# Reading a nanobody interface on a DUF4440 protein, side chain by side chain

The surface this nanobody covers is a helix and its neighbouring loops and strands on a DUF4440 domain-containing protein from Actinacidiphila. It mixes charged side chains with hydrophobic ones and small, glycine-rich stretches.

Target sequence: MGMDQVALEAALHDAEQRLQAAVRAGDAQELDRLLDDRVIYTGPDGSTMTKEEDLGAHRSRALAVEVFDQQDLHVTVVDSTGITRVLARLEGTAGGHPFKARLRYTRTWIHADGSWRVLAAHASAVPDLG

Starting nanobody: QVQLQESGGGLVQPGGSLRLSCAASGSPVSKYAMGWYRQPPGKQREWVATINSDGSTYYADSVKGRFAISRDNAKNTVYLQMNDLKPEDTAVYYCNAFNFWRRSWGQGTQVTVSS

Here is the predicted structure of the unmutated complex.
């Protein structure tokens, strides 16, 4: 039996929260569970990273996100496809240097085998907080 | 922008050693997390080792104790010393420079470990 629309939306909302928590914790094991093996992340500079490249950045502390402060979240589910759109403020270190950024993320998720996994993600920089 | 050129790959017998170099231009390597990744035949590119700007180093479990990453800021170059090489280390090795806003890759250098 499949999950109904409301249950799928709630599960996707939860999956997005787990992803943000895993990012804040540098929890590469949890990230590995939440990312589909085929995922491609496109960053604010237009560069792309595969799953193993993204996990590498967390495992090596090349990227350490200390603050991920969600300012807006929208969840859409169509059949087994989910989309999360998140406006967030981030702080941490990257390459050993402090950063602060405001980003708009769009993530495409698939629901399979009872769980949601990220299949694609894109981040754009948002210049103004105010 | 930082530009990266790898060198030092080649064919080596199991148990042998190679040293890879990653020469950078356009920006100091000290401004980045500098890393080595590899792409084995038929597989996705996987992380191998990182040296962060503060000098701390991290390694994938499969290479710990055998590989050593180092940096020479005066030469603007990062190295990967690979010892006790095994057939499973066969891959194209890529140098990577990472900061929050920018990710740069070199062209790759082939390492083949075969008897």

All structures and binding outcomes here come from computation, and none is measured. Numbering is sequential along each chain, not an antibody scheme. Substitutions are always in the binder, and each variant is compared with the baseline, the best design so far.

## 1. Asn52 to Phe

Q: Asn52, in CDR2, hydrogen-bonds to the backbone of target Ser60. What does Phe do there?

A: Predicted affinity stays about the same, so the baseline stands. The binder shifts, and the ring lies against target Gly56, Ala57, Ser60 and Ala62. The new packing may just offset the lost hydrogen bond and a broken salt bridge between binder Arg45 and target Glu53.

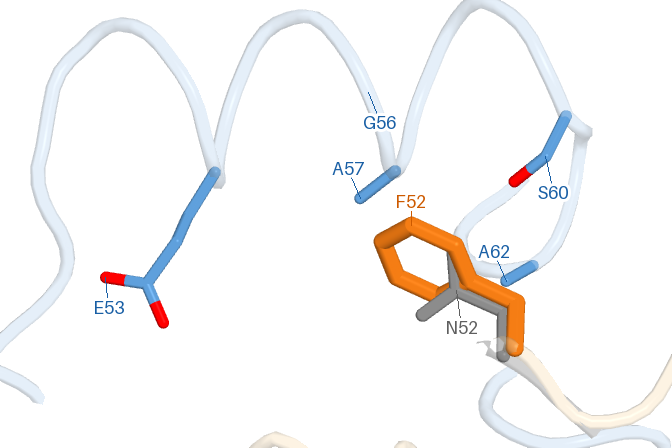
Asn52 to Phe near target Gly56, Ala57, Ser60 and Ala62, with the old side chain gray, the new one orange and target residues blue. Throughout, dashed lines are the polar contacts of just the one model drawn; the text goes by what most predictions agree on, which may be fewer bonds.

## 2. Phe98 to Tyr

Q: Phe98, in CDR3, rests on target Ala62 and Leu63. Does adding a hydroxyl matter?

A: The variant is predicted to bind better and becomes the baseline. Tyr keeps the same partners, while binder Ser53 gains a backbone-to-backbone hydrogen bond with target Gly95. The contacts show no direct role for the hydroxyl.

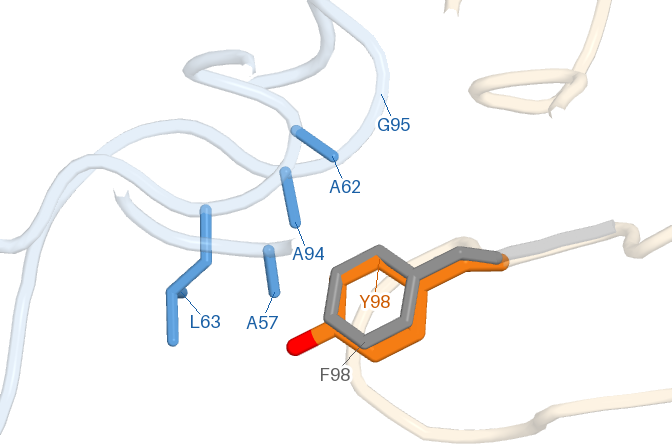
Phe98 to Tyr beside target Ala62 and Leu63.

## 3. Phe100 to Leu

Q: Phe100, in CDR3, touches target Leu63, Ala94, Phe99 and Ala101. How does Leu compare?

A: Predicted affinity decreases, and Phe stays. Leu reaches only target Phe99, probably because it is too small to span this hydrophobic patch.

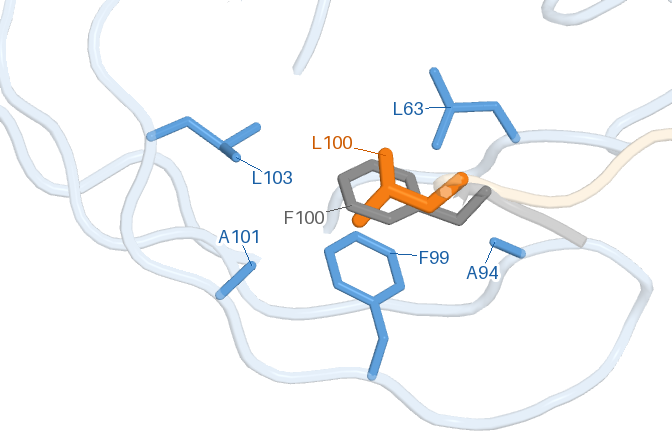
Phe100 to Leu among target Leu63, Ala94, Phe99 and Ala101.

## 4. Asn52 to Phe and Arg103 to His

Q: Asn52 bonds to the backbone of target Ser60, while Arg103, in CDR3, makes a backbone hydrogen bond to target Asp45 and touches Met49. What if both change?

A: The pair is predicted to boost binding greatly and is carried forward. The binder repositions, setting Phe52 against target Arg61, Ala62, Gly95 and Gly96. His103 contacts target Met49, Glu53 and Ala57 and hydrogen-bonds to the Glu53 backbone. Binder Ala33 also gains a backbone bond with target Gly95.

The new arrangement may fit more closely, with glycines letting the ring approach the main chain. Phe52 alone made little difference on the starting design, and His103 is untested alone, so neither gets sole credit.

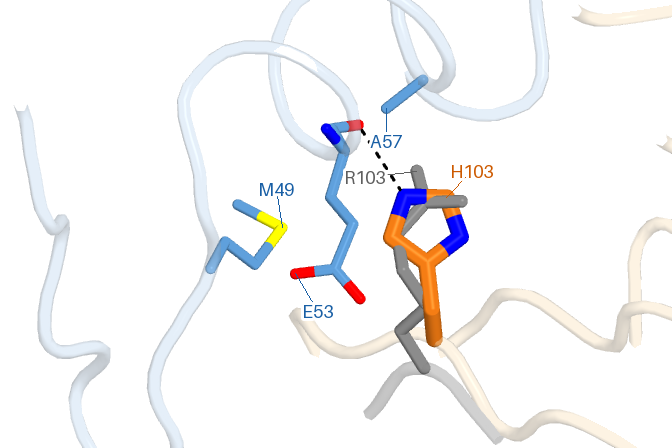
Arg103 to His beside target Met49, Glu53 and Ala57.

## 5. Thr50 to Asp

Q: Thr50, in CDR2, only grazes target Ser60. How does Asp fare there?

A: It is predicted to impair binding severely and is dropped. No reliable binding arrangement emerges. A carboxylate may be costly to shield from water here without a charged partner.

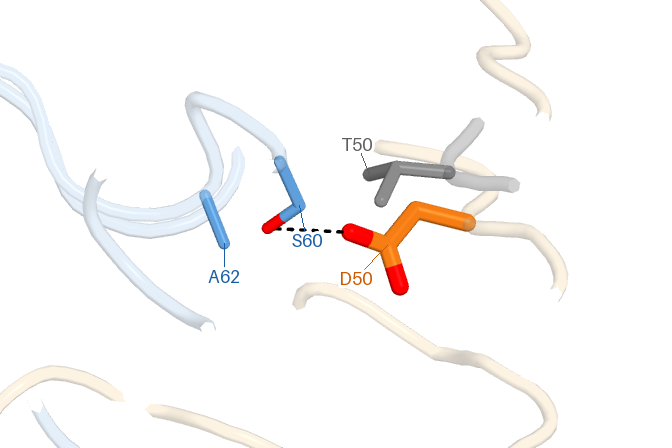
Thr50 to Asp near target Ser60 and Ala62.

## 6. Lys31 to His and Tyr98 to Ser

Q: Lys31, in CDR1, brushes target Gly95 and His97, and Tyr98 lies on target Ala57, Ala62 and Leu63. What comes of replacing both?

A: Predicted affinity decreases sharply, so neither substitution is kept. The binder has no dependable placement. Losing the ring is a plausible cause, but this variant cannot separate the two effects.

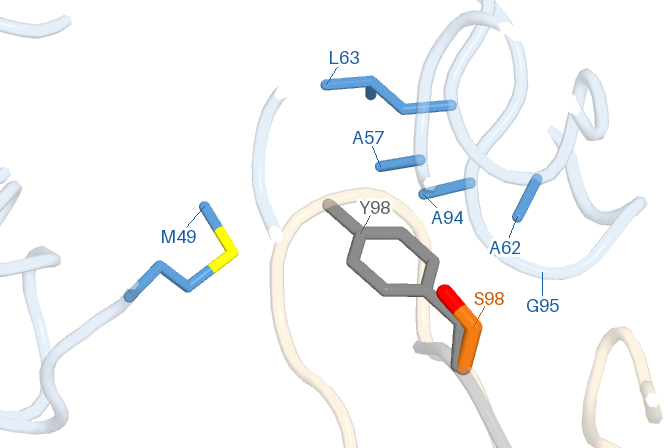
Tyr98 to Ser near target Ala57, Ala62 and Leu63.

## 7. Ala33 to Leu

Q: Ala33, in CDR1, sits against target Ala62 and Gly95, sharing a backbone hydrogen bond with the latter. What about Leu?

A: This variant is predicted to bind far worse, and Ala remains. The complex becomes uncertain. With the backbones so close, there is probably no room for a larger side chain.

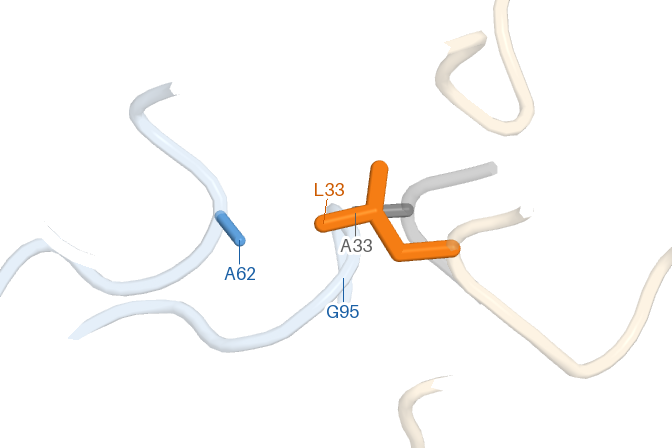
Ala33 to Leu beside target Ala62 and Gly95.

## 8. Ser30 to Gln

Q: Ser30, in CDR1, makes a backbone hydrogen bond to target His97. What does Gln change?

A: Predicted binding is essentially unchanged, and the baseline keeps Ser. The bond persists, as might be expected of a backbone contact, and binder Tyr98 picks up target Ala94 without evident benefit.

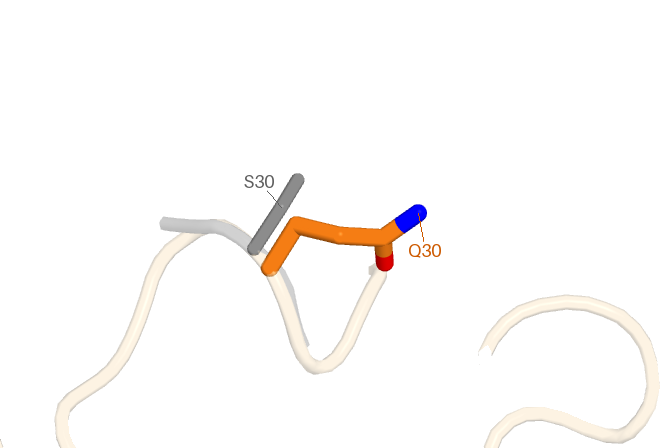
Ser30 to Gln, with no target residue close enough to draw.

## 9. Phe52 to Trp and Tyr98 to Gln

Q: Phe52 covers target Arg61, Ala62, Gly95 and Gly96, while Tyr98 meets target Ala57, Ala62 and Leu63. How do Trp and Gln fare together?

A: They are predicted to diminish binding greatly and are set aside. No convincing complex forms in the model. Trp may crowd the loops, Gln may pack poorly, or both.

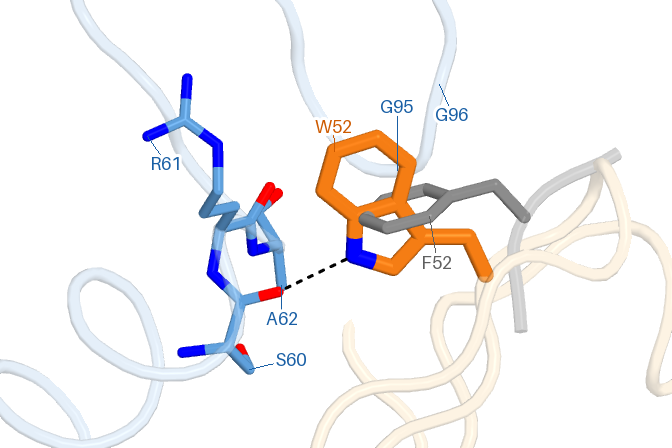
Phe52 to Trp near target Arg61, Ala62, Gly95 and Gly96.

## 10. Tyr98 to Ser

Q: What happens when Tyr98, on target Ala57, Ala62 and Leu63, becomes Ser with no other change?

A: Predicted affinity decreases steeply, and Tyr is retained. The binder's placement is again unreliable, so this substitution could by itself account for variant 6. A hydroxyl without the ring presumably leaves the nonpolar surface uncovered.

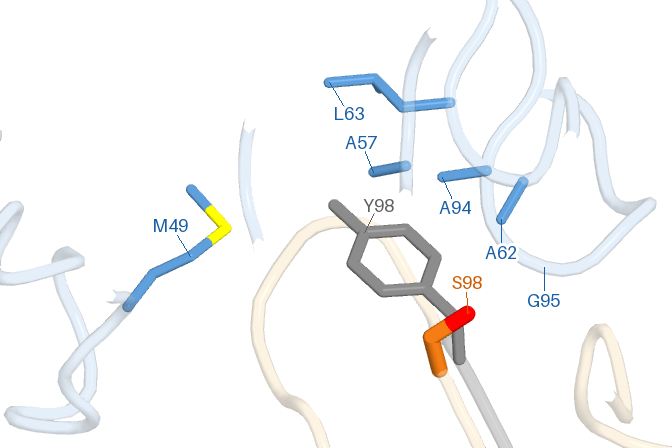
Tyr98 to Ser, shown with target Met49, Ala57, Ala62 and Leu63.

## 11. Trp101 to Phe

Q: Trp101, in CDR3, contacts target Pro44, Phe99 and Leu103. What does a smaller ring do?

A: Phe is predicted to improve binding and joins the baseline. It keeps target Pro44 and Phe99, trading Leu103 for Leu63 and Ala101. Binder Thr50 also settles onto target Ser60. The compact ring seems to suit the patch well enough to outweigh lost hydrogen bonds from binder Tyr37 and Trp105.

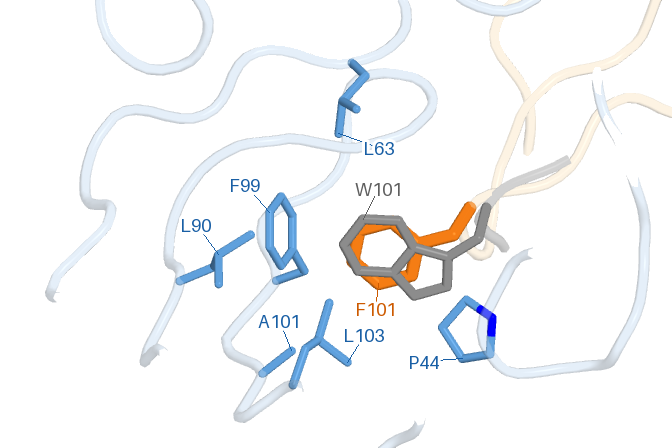
Trp101 to Phe among target Pro44, Leu63, Phe99 and Ala101.

## 12. Asn99 to Val

Q: Asn99, in CDR3, hydrogen-bonds to the backbone of target Ala94 and touches Gly95. How does Val compare?

A: The variant is predicted to bind worse, so Asn stays. Val makes only glancing contact with target Gly95 and His97. Its side chain cannot hydrogen-bond, which likely explains the loss.

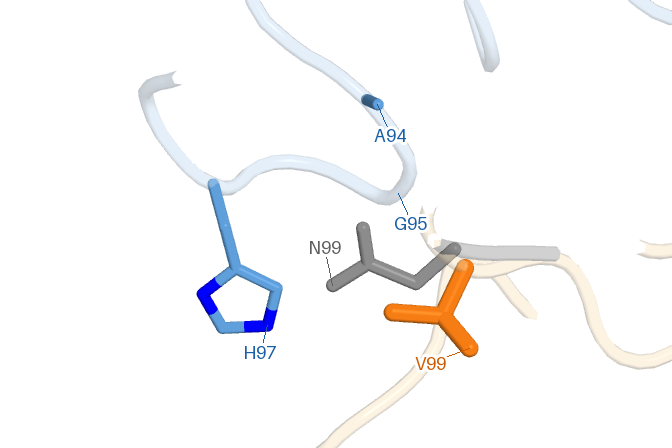
Asn99 to Val near target Ala94, Gly95 and His97.

## 13. Thr50 to Asp

Q: Thr50 now rests against target Ser60. How does Asp fare on this baseline?

A: Once more it is predicted to impair binding severely and is not kept. The model cannot place the binder with confidence. Seeing this on two baselines suggests that the site disfavors a negative charge.

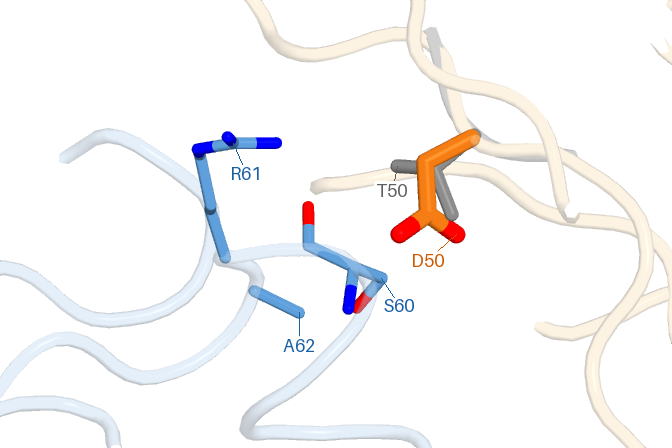
Thr50 to Asp near target Ser60, Arg61 and Ala62.

## 14. Tyr98 to Asn

Q: Tyr98 still lies across target Ala57, Ala62 and Leu63. What is the effect of Asn?

A: Asn is predicted to diminish binding greatly, leaving the baseline as it is. No trustworthy arrangement results. Like Ser, it is probably too small and polar to replace an aromatic ring.

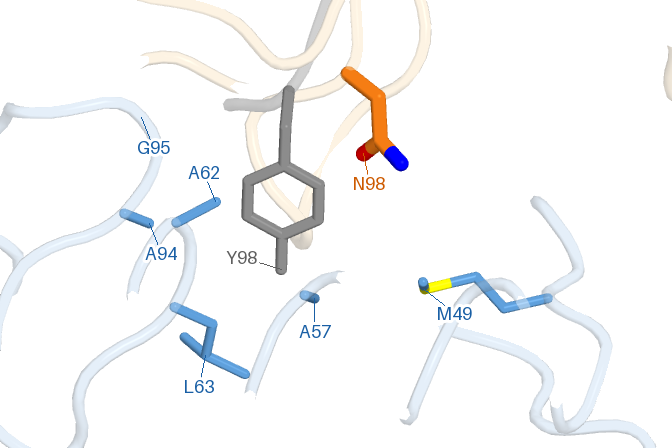
Tyr98 to Asn near target Ala57, Ala62 and Leu63.

## 15. Arg102 to Leu

Q: Arg102, in CDR3, forms a salt bridge with target Asp45 and touches Ser47. What does Leu do here?

A: Predicted affinity decreases, and Arg is retained. Leu still meets target Ser47, but the salt bridge is gone, as is binder Asn99's bond to target Ala94. A new bridge from binder Arg45 to target Glu52 apparently fails to compensate.

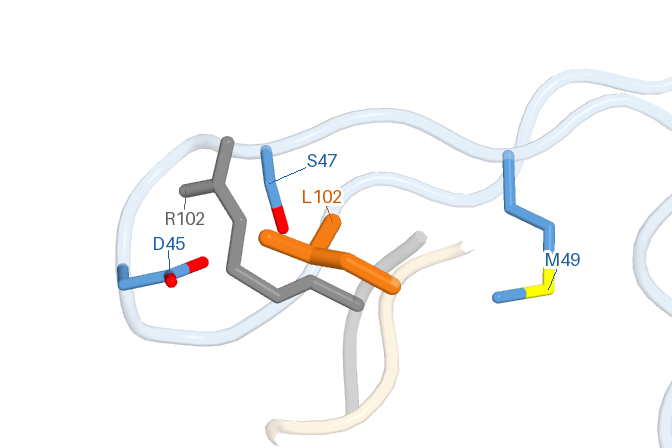
Arg102 to Leu beside target Asp45, Ser47 and Met49.

## 16. Ala33 to Arg

Q: Ala33 touches target Ala62 and is backbone-bonded to target Gly95. How does a long, flexible Arg fare?

A: It is predicted to bind far worse, so Ala stays. The binder has no reliable position. Since hydrophobic Leu and charged Arg give the same result, size is the likely problem.

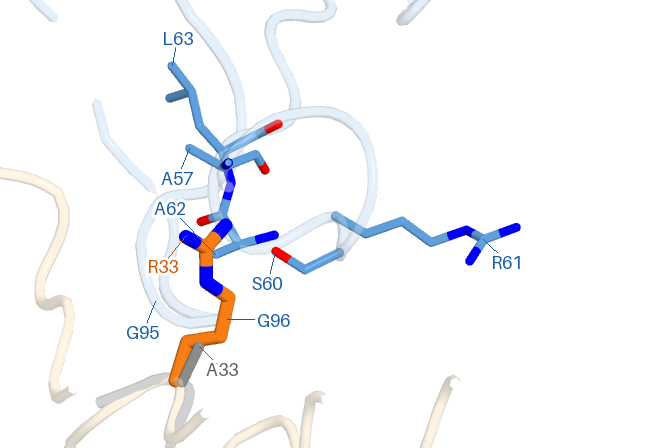
Ala33 to Arg near target Ala62 and Gly95.

## What this target wants from a binder

The best design is variant 11, carrying Asn52 to Phe, Phe98 to Tyr, Trp101 to Phe and Arg103 to His. It is predicted to bind far better than the start, with a confidently modelled interface.

Final nanobody: QVQLQESGGGLVQPGGSLRLSCAASGSPVSKYAMGWYRQPPGKQREWVATIFSDGSTYYADSVKGRFAISRDNAKNTVYLQMNDLKPEDTAVYYCNAYNFFRHSWGQGTQVTVSS

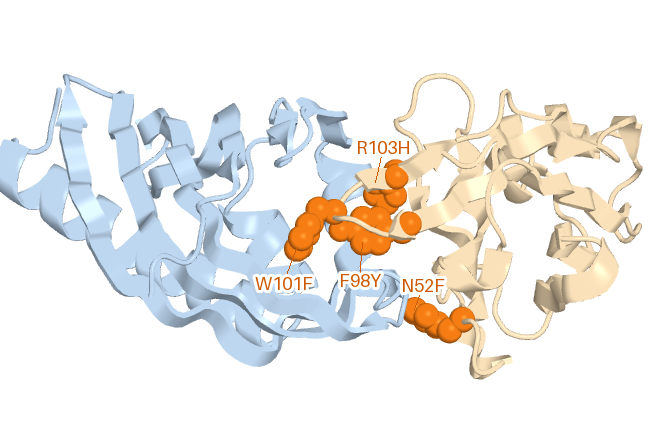
The final complex, target pale blue and binder pale orange, with side chains that differ from the start as orange spheres.

The predictions favor aromatic rings on the nonpolar surfaces: binder Tyr98 over target Ala57, Ala62 and Leu63, and binder Phe101, in preference to Trp, by target Pro44 and Phe99. Binder Phe52 on the glycine loop and His103 on the helix are favored as a pair. Binder Phe100 outperforms Leu in the early arrangement, though it is not among the final contacts.

They also favor matched polar partners: binder Asn99 for the backbone of target Ala94, and binder Arg102 for target Asp45. Framework residues, including Arg45 and Trp47, cover the target helix but are not varied here. Binder position 33 appears to need a small side chain, whereas position 30 accepts Ser or Gln.

By these predictions, a binder should avoid bulk at 33, Asp at 50, small polar residues at 98, and hydrophobic replacements at 99 and 102.